Biochemist: The target is a predicted transcriptional regulator from Gammaproteobacteria: MTTARIGVMPEHMIRRRMLAIAKGAYIPEPGEPKVWYASMKAASAVFSEENMNLLRIIDEKKPETVSELAELTGRAKSNLSVTLKNLEQKSLIRMVAGKGKAKKPVAMFTDVEIVISLAFERRFEALQVA

The starting binder is a nanobody: QVQLQESGGGLVQAGGSLRLSCAASGGYSNIILMAWFRQAPGKAREFAAGIIVESGTKDYEDSVKGRFTISRDNAKNTMYLQMNSLKPEDTAVYYCAAHGLVWDEEKGDFEDEIYWGKGTQVTVSS

The predicted pose of the binder on its target:
Amino acid sequence: MTTARIGVMPEHMIRRRMLAIAKGAYIPEPGEPKVWYASMKAASAVFSEENMNLLRIIDEKKPETVSELAELTGRAKSNLSVTLKNLEQKSLIRMVAGKGKAKKPVAMFTDVEIVISLAFERRFEALQVA
Amino acid sequence: QVQLQESGGGLVQAGGSLRLSCAASGGYSNIILMAWFRQAPGKAREFAAGIIVESGTKDYEDSVKGRFTISRDNAKNTMYLQMNSLKPEDTAVYYCAAHGLVWDEEKGDFEDEIYWGKGTQVTVSS
């Protein structure tokens, strides 16, 4: 499976959802987006052409090290390390143990569906959190 | 996997201040929100303050607004709650909570996970 459903809705609804889950007052449904952005602008900054191309290369070539990915992309290793850290923070990749002491990137998904849904917004607006 | 350790609780006179800390350690999780909850004797656990990790957006229960300040030190992976102008009704066990996204390889998706600390007692004498 390589497609992620990513949600977009106002920040206060994202906060309501997070708090309700933390309190045990809400259990996400299967297929419900797990990663949410406060705006289309925020989402497009993360799912840029550059970042999506990088995810595709990671998934297709399966580099074993950041140095190998640097060679595949023609990018400086130091710049790539910063980008990978940023992508991991945003849940697009995970850095996992490779062979030996090296860590390797793994793409969490390569395809994205962006969800803007009044039904989800109404659900999260109705959640009883302070 | 993720472990939360609270500290900084204790006994203080009304009008005093305390600073709670919550250090996150252990397993790997993408923590997206950290929060303080509190539970007074005989009452349900309630939200006090929270901070969204990515944006730094803070939220407070109405009863603590202006008196409590939540903050986070990314370098130390530690969250703080500065509690000023404390009142006897603030007496409670304060719990650190974290909302994480954990990759479930079998499902090929993230799962929401909630981690709780063991709590730290705050007692405000009148």
């Amino acid at each position: 499976m390589t497609t992620a459903r990513i949600g977009v809705m106002p920040e206060h609804m994202i906060r309501r959802r997070m708090l309700a889950i933390a309190k045990g007052a809400y259990i996400p449904e299967p297929g419900e987006p797990k990663v949410w952005y406060a705006s289309m602008k925020a989402a497009s900054a993360v799912f840029s052409e550059e970042n999506m191309n990088l995810l595709r290369i990671i998934d297709e070539k399966k580099p074993e090290t950041v140095s190998e990915l640097a060679e595949l992309t023609g990018r400086a290793k130091s710049n790539l390390s910063v980008t990978l850290k940023n992508l991991e923070q945003k849940s697009l990749i995970r850095m996992v143990a490779g062979k030996g002491k090296a860590k390797k990137p793994v793409a969490m998904f390569t395809d994205v569906e962006i969800v803007i849904s009044l039904a989800f917004e109404r659900r999260f607006e109705a959640l009883q959190v302070a | 996997q993720v472990q939360l350790q609270e500290s900084g609780g204790g006994l203080v006179q009304a009008g005093g201040s305390l600073r709670l800390s919550c250090a996150a350690s252990g397993g790997y999780s993408n923590i997206i929100l950290m929060a303080w909850f509190r539970q007074a004797p005989g009452k349900a656990r309630e939200f006090a303050a929270g901070i969204i990790v990515e944006s730094g957006t803070k939220d407070y229960e109405d009863s603590v607004k202006g008196r409590f300040t939540i903050s986070r030190d990314n370098a130390k992976n530690t969250m703080y709650l500065q509690m000023n102008s404390l009142k006897p009704e603030d007496t409670a066990v304060y719990y650190c909570a974290a909302h994480g996204l954990v990759w479930d390889e079998e499902k090929g998706d993230f799962e929401d996970e909630i981690y709780w600390g063991k709590g730290t007692q705050v007692t405000v004498s009148s």

Where do they meet?

Structural biologist: Mainly along a target helix carrying M18, L19, I21 and A22, flanked by charged R15 and R17. The binder's CDR3 also reaches target K34, S91 and M108. Numbering is sequential along each chain, with no antibody scheme. Every structure and effect on binding here is a computational prediction rather than a measurement.

Biochemist: Binder Y28, E54 and G108, one in each CDR, only graze target E88, K90 and M1, respectively. What's Y28M+E54P+G108A likely to do to binding?

Structural biologist: Likely diminish it. The replacements make little contact, binder N30 and H99 lose hydrogen bonds to the target, and binder D112 switches its salt bridge from target R17 to K34. The loops may shift, but no single mutation can be blamed.

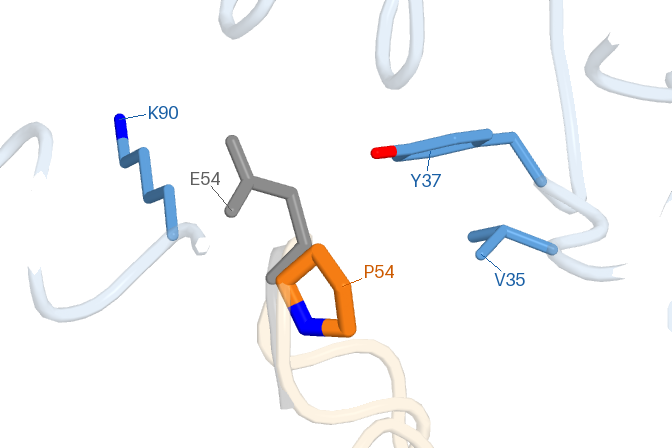
E54P near target V35, Y37 and K90, with the old binder overlaid on the new pose (old side chain gray, new orange, target blue). Here and below, any dashes link polar atoms that lie close in one sampled model; the text goes by what most predictions agree on, which may be fewer bonds.

Biochemist: In CDR3, F110 rests against target K34, S91 and M108, and its backbone hydrogen-bonds to K34. The F110L mutant and the starting design bind about equally: true or false?

Structural biologist: False; the mutant is predicted to bind better and becomes the current lead. Leucine keeps that packing without the hydrogen bond. Binder T57 gains a hydrogen bond to target E11, and binder D112 trades target R17 for K34. A smaller hydrophobic side chain may settle in more easily.

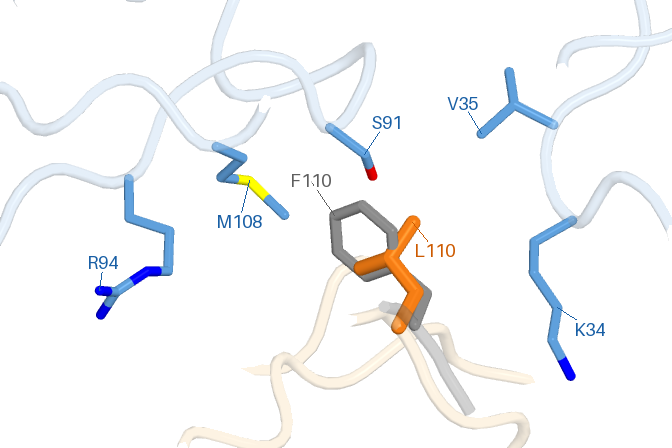
F110L among target K34, S91 and M108.

Biochemist: I52 in CDR2 lies against target R15 and M18. Would the I52L mutant outcompete the current lead?

Structural biologist: No, it is predicted to lose. Leucine touches the same residues, so the contacts don't explain why. Perhaps isoleucine's branch close to the backbone suits this spot.

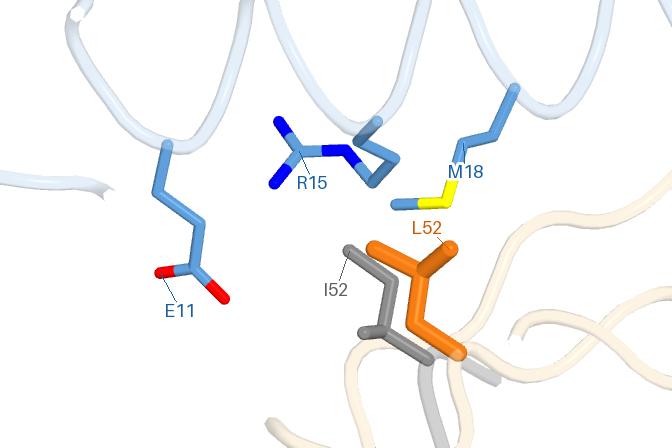
I52L beside target E11, R15 and M18.

Biochemist: In CDR3, H99 touches target M18 and I21 and hydrogen-bonds to the M18 backbone, while binder I114 covers target I21 and A22. What's H99R+I114W likely to do?

Structural biologist: Likely weaken binding. The arginine loses M18 and sits near positively charged target R17, while the tryptophan keeps only A22. Binder I32, L33 and F37 also lose contacts along the helix. Repulsion and bulk could both contribute.

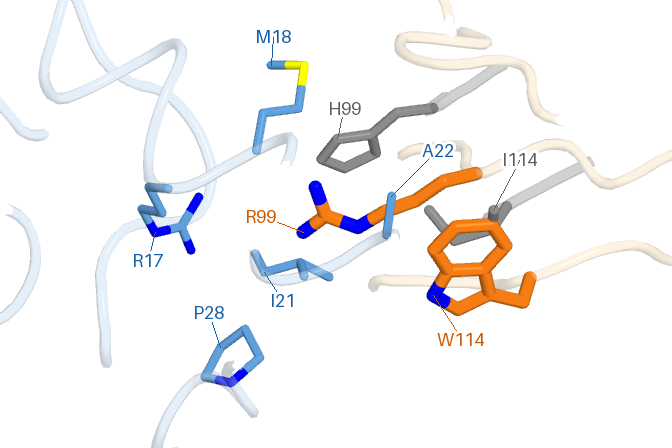
H99R+I114W near target R17, M18, I21 and A22.

Biochemist: T57 in CDR2 touches target E11 and hydrogen-bonds to it. The T57G mutant and the current lead bind about equally: true or false?

Structural biologist: True, as modelled, so T57 stays. Glycine only brushes target E11 and R15. The lost hydrogen bond may be worth little, as is common where water competes for polar groups.

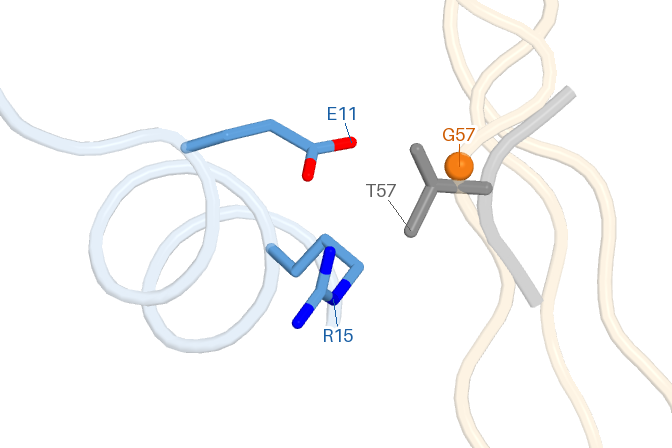
T57G beside target E11 and R15.

Biochemist: Back to binder I114, over target I21 and A22. Would I114W alone outcompete the current lead?

Structural biologist: No, it would be expected to lose. Tryptophan reaches both residues, but binder D59 loses its salt bridge to target R15, and binder F37 and H99 lose target K23 and I21, respectively. The large ring may push the binder out of position on the helix.

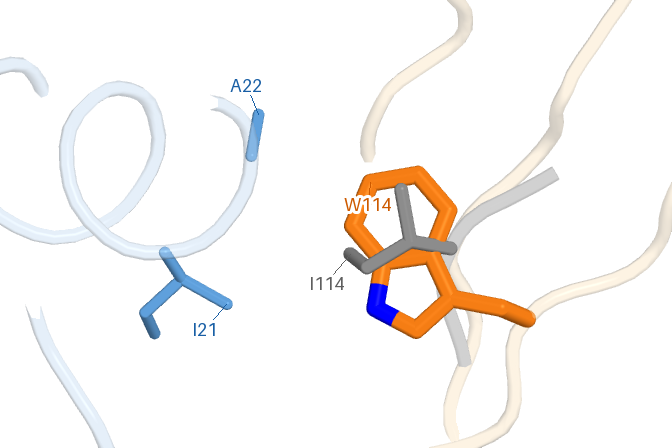
I114W against target I21 and A22.

Biochemist: D112 in CDR3 touches target I21 and forms a salt bridge with K34. How is D112R likely to affect binding?

Structural biologist: It is predicted to diminish it greatly. Arginine still touches I21 but brings positive charge close to target R17. Binder D109 takes over the K34 bridge, yet binder I32 loses target M18. This basic patch probably favors an acidic partner.

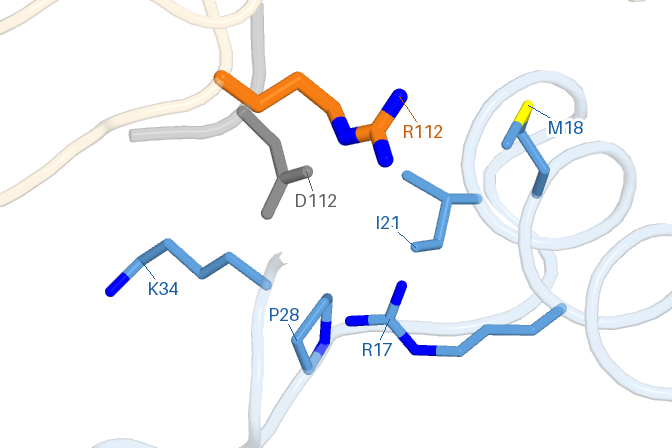
D112R near target R17, I21 and K34.

Biochemist: Binder I52 meets target R15 and M18, and binder L110 meets target K34, S91 and M108. I52L+L110T leaves binding about the same: true or false?

Structural biologist: False; predicted binding is far worse, with no reliable pose from which to read contacts. I52L alone costs less, which suggests that small, polar threonine is a poor substitute for leucine at 110.

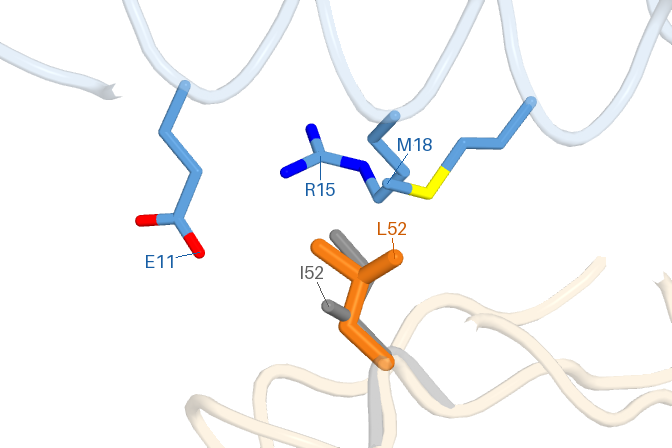
I52L near target E11, R15 and M18, with the mutant overlaid on the earlier design's pose.

Biochemist: N30 in CDR1 touches target Q89 and hydrogen-bonds to its backbone and to S91. Binder I52 still meets target R15 and M18. Would N30Y+I52V outcompete the current lead?

Structural biologist: No, it is predicted to lose by a wide margin. Tyrosine leans on target Q89 and K90 without either hydrogen bond, while valine keeps isoleucine's partners. The lost bonds are a plausible cause, though the mutations aren't separated.

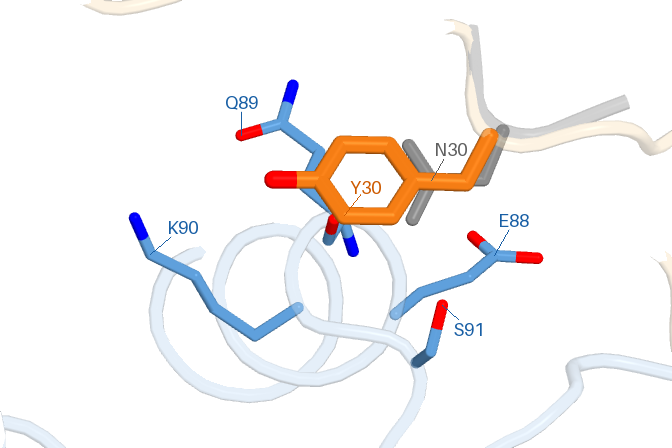
N30Y beside target Q89, K90 and S91.

Biochemist: Take those same positions, with the same contacts, and add CDR1's I32, which touches target M18. What's N30R+I32L+I52T likely to do to binding?

Structural biologist: Likely enhance it, and this becomes the current lead. Arginine keeps both hydrogen bonds and lies along target K90, while leucine and threonine retain their predecessors' partners. Target K34 gains a salt bridge from binder E111 and a backbone hydrogen bond from binder L110, although binder T57 loses its bond. The extra polar contacts may explain the gain, which belongs to the set as a whole.

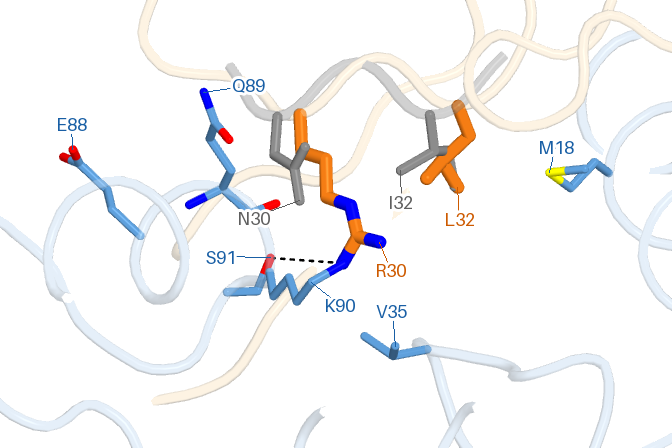
N30R+I32L near target M18, Q89, K90 and S91.

Biochemist: Y28 in CDR1 now hydrogen-bonds to target E88. The Y28D mutant binds about as well as the current lead: true or false?

Structural biologist: True, by prediction, so Y28 stays. Aspartate makes no lasting contact, and binder L110 loses its backbone bond to target K34. Neither hydrogen bond seems essential.

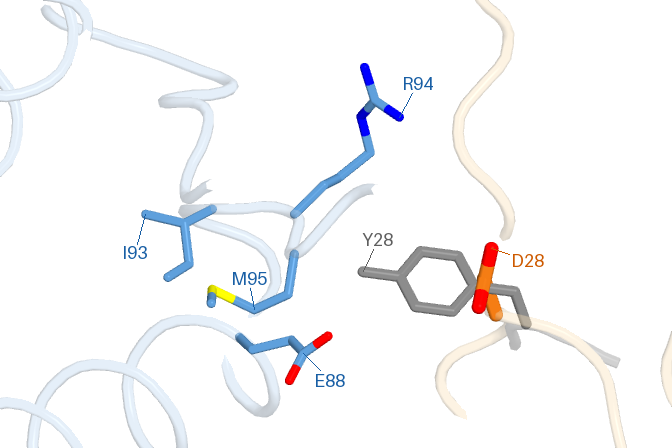
Y28D near target E88 and R94.

Biochemist: L32 in CDR1 sits on target M18. Would L32W outcompete the current lead?

Structural biologist: No, its computed binding is much poorer. Tryptophan reaches target V35 as well as M18, but binder T52 loses M18, binder W103 loses target F109, and the L110 backbone bond goes. The ring probably crowds its neighbors.

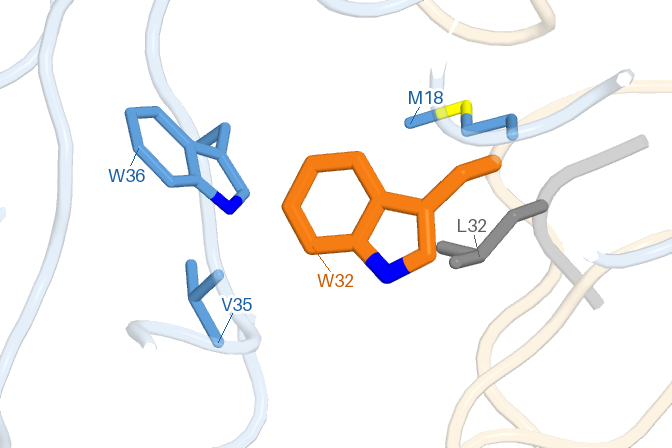
L32W beside target M18, V35 and W36.

Biochemist: In CDR3, G100 makes no steady contact, and I114 covers target I21 and A22. What's G100A+I114V likely to do?

Structural biologist: Likely strengthen binding, so both mutations join the current lead. Alanine makes no steady contact either, valine keeps both partners, and binder D112 regains its salt bridge to target R17. Alanine may stiffen the loop, or valine may fit more comfortably; their effects aren't separated.

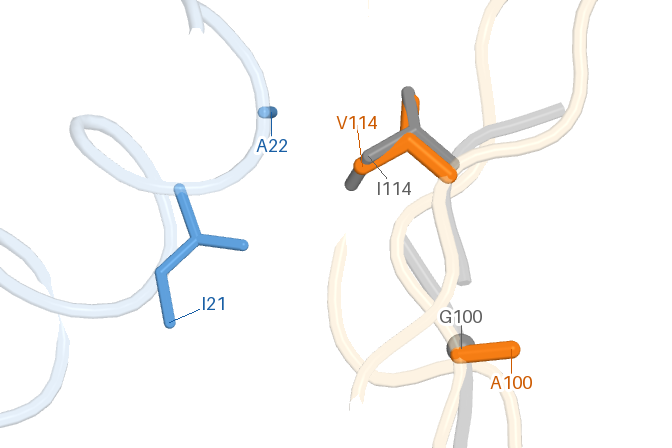
G100A+I114V with target I21 and A22.

Biochemist: In this background, binder Y28 only skims target K103. Y28D makes little difference to binding here: true or false?

Structural biologist: True, the two are modelled as about even, and the current lead stands. Aspartate merely grazes target R94, suggesting that position 28 is peripheral.

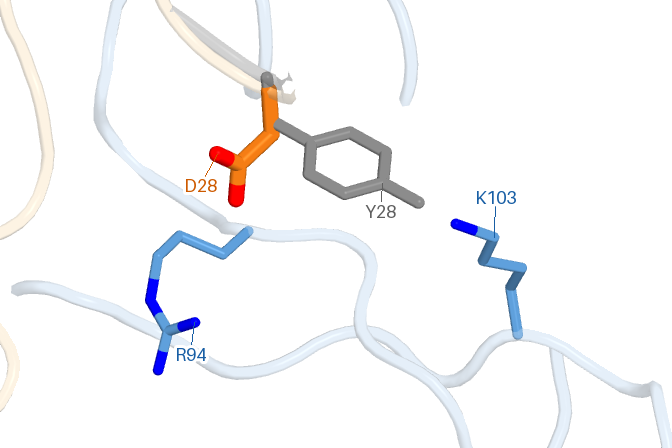
Y28D near target R94 and K103.

Biochemist: L101 in CDR3 presses against target K34. Would L101D outcompete the current lead?

Structural biologist: No, it is expected to fall far behind, and no dependable pose emerges. An acid beside lysine sounds attractive, but leucine may be covering the lysine's hydrocarbon stem, where burying a charge would be costly.

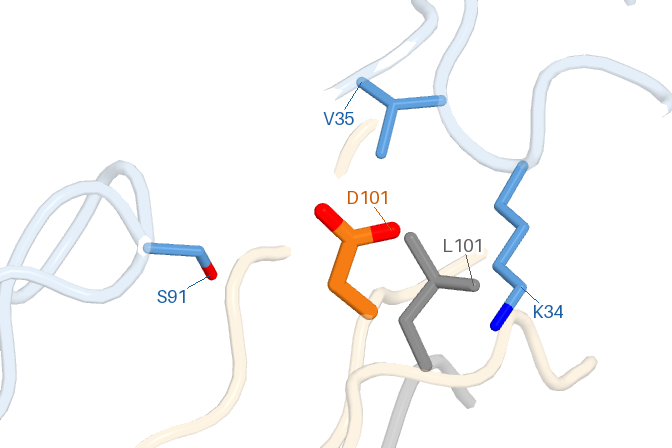
L101D with target K34, V35 and S91.

Biochemist: Binder L32 touches target M18, and CDR3's E105 forms a salt bridge with target R94. Binder L110 touches target K34 and M108, with a backbone bond to K34. What's L32N+E105D+L110Y likely to do to binding?

Structural biologist: Likely diminish it. Asparagine hardly reaches M18, the shorter aspartate loses R94, and binder T52 and H99 lose interactions with M18. Tyrosine keeps the backbone bond, shifts onto target V35, S91 and F109, and hydrogen-bonds to the S91 backbone. The losses around M18 and R94 may outweigh those gains, though no mutation is isolated.

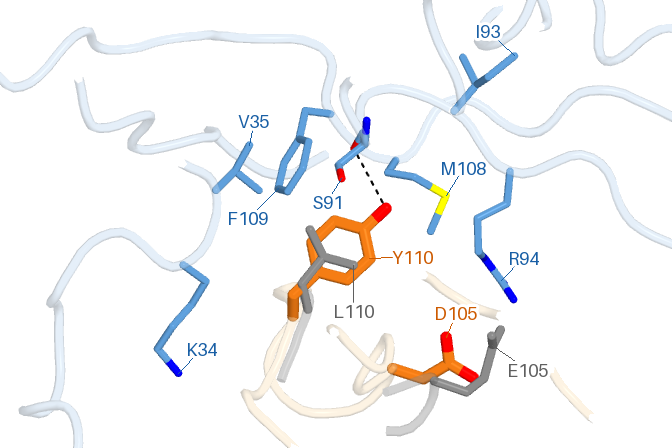
E105D+L110Y near target K34, S91, R94 and F109.

Biochemist: Which design comes out best overall?

Structural biologist: The one carrying N30R+I32L+I52T+G100A+F110L+I114V, with a confidently modelled interface and far better predicted binding than the start: QVQLQESGGGLVQAGGSLRLSCAASGGYSRILLMAWFRQAPGKAREFAAGITVESGTKDYEDSVKGRFTISRDNAKNTMYLQMNSLKPEDTAVYYCAAHALVWDEEKGDLEDEVYWGKGTQVTVSS

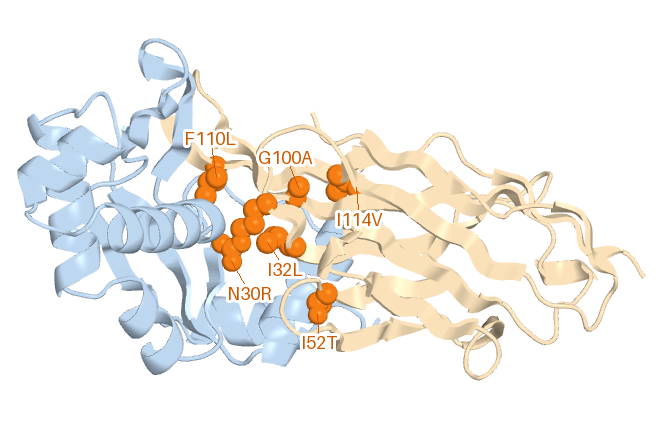
The final complex, with the target pale blue, the binder pale orange and side chains that differ from the start as orange spheres.

Biochemist: So what does this target want from a binder?

Structural biologist: The predictions favor modestly sized side chains along the helix: binder L32 and L33 on target M18, V114 on target I21 and A22, and perhaps a beta-branched residue at 52. Binder H99 adds a hydrogen bond to the target backbone, and framework F37 and F47 cover target K23. Around target K34, they favor leucines at binder 101 and 110.

Acidic side chains meet the surrounding positive charges, with binder E54, D59, E105, E111 and D112 pairing with target K90, R15, R94, K34 and R17, respectively. A hydrogen-bonding residue at binder 30 may help, although its contacts don't persist in the final model, while 28 and 57 tolerate the changes tried. The predictions argue against tryptophan at 32 or 114, aspartate at 101, and positive charge near target R17.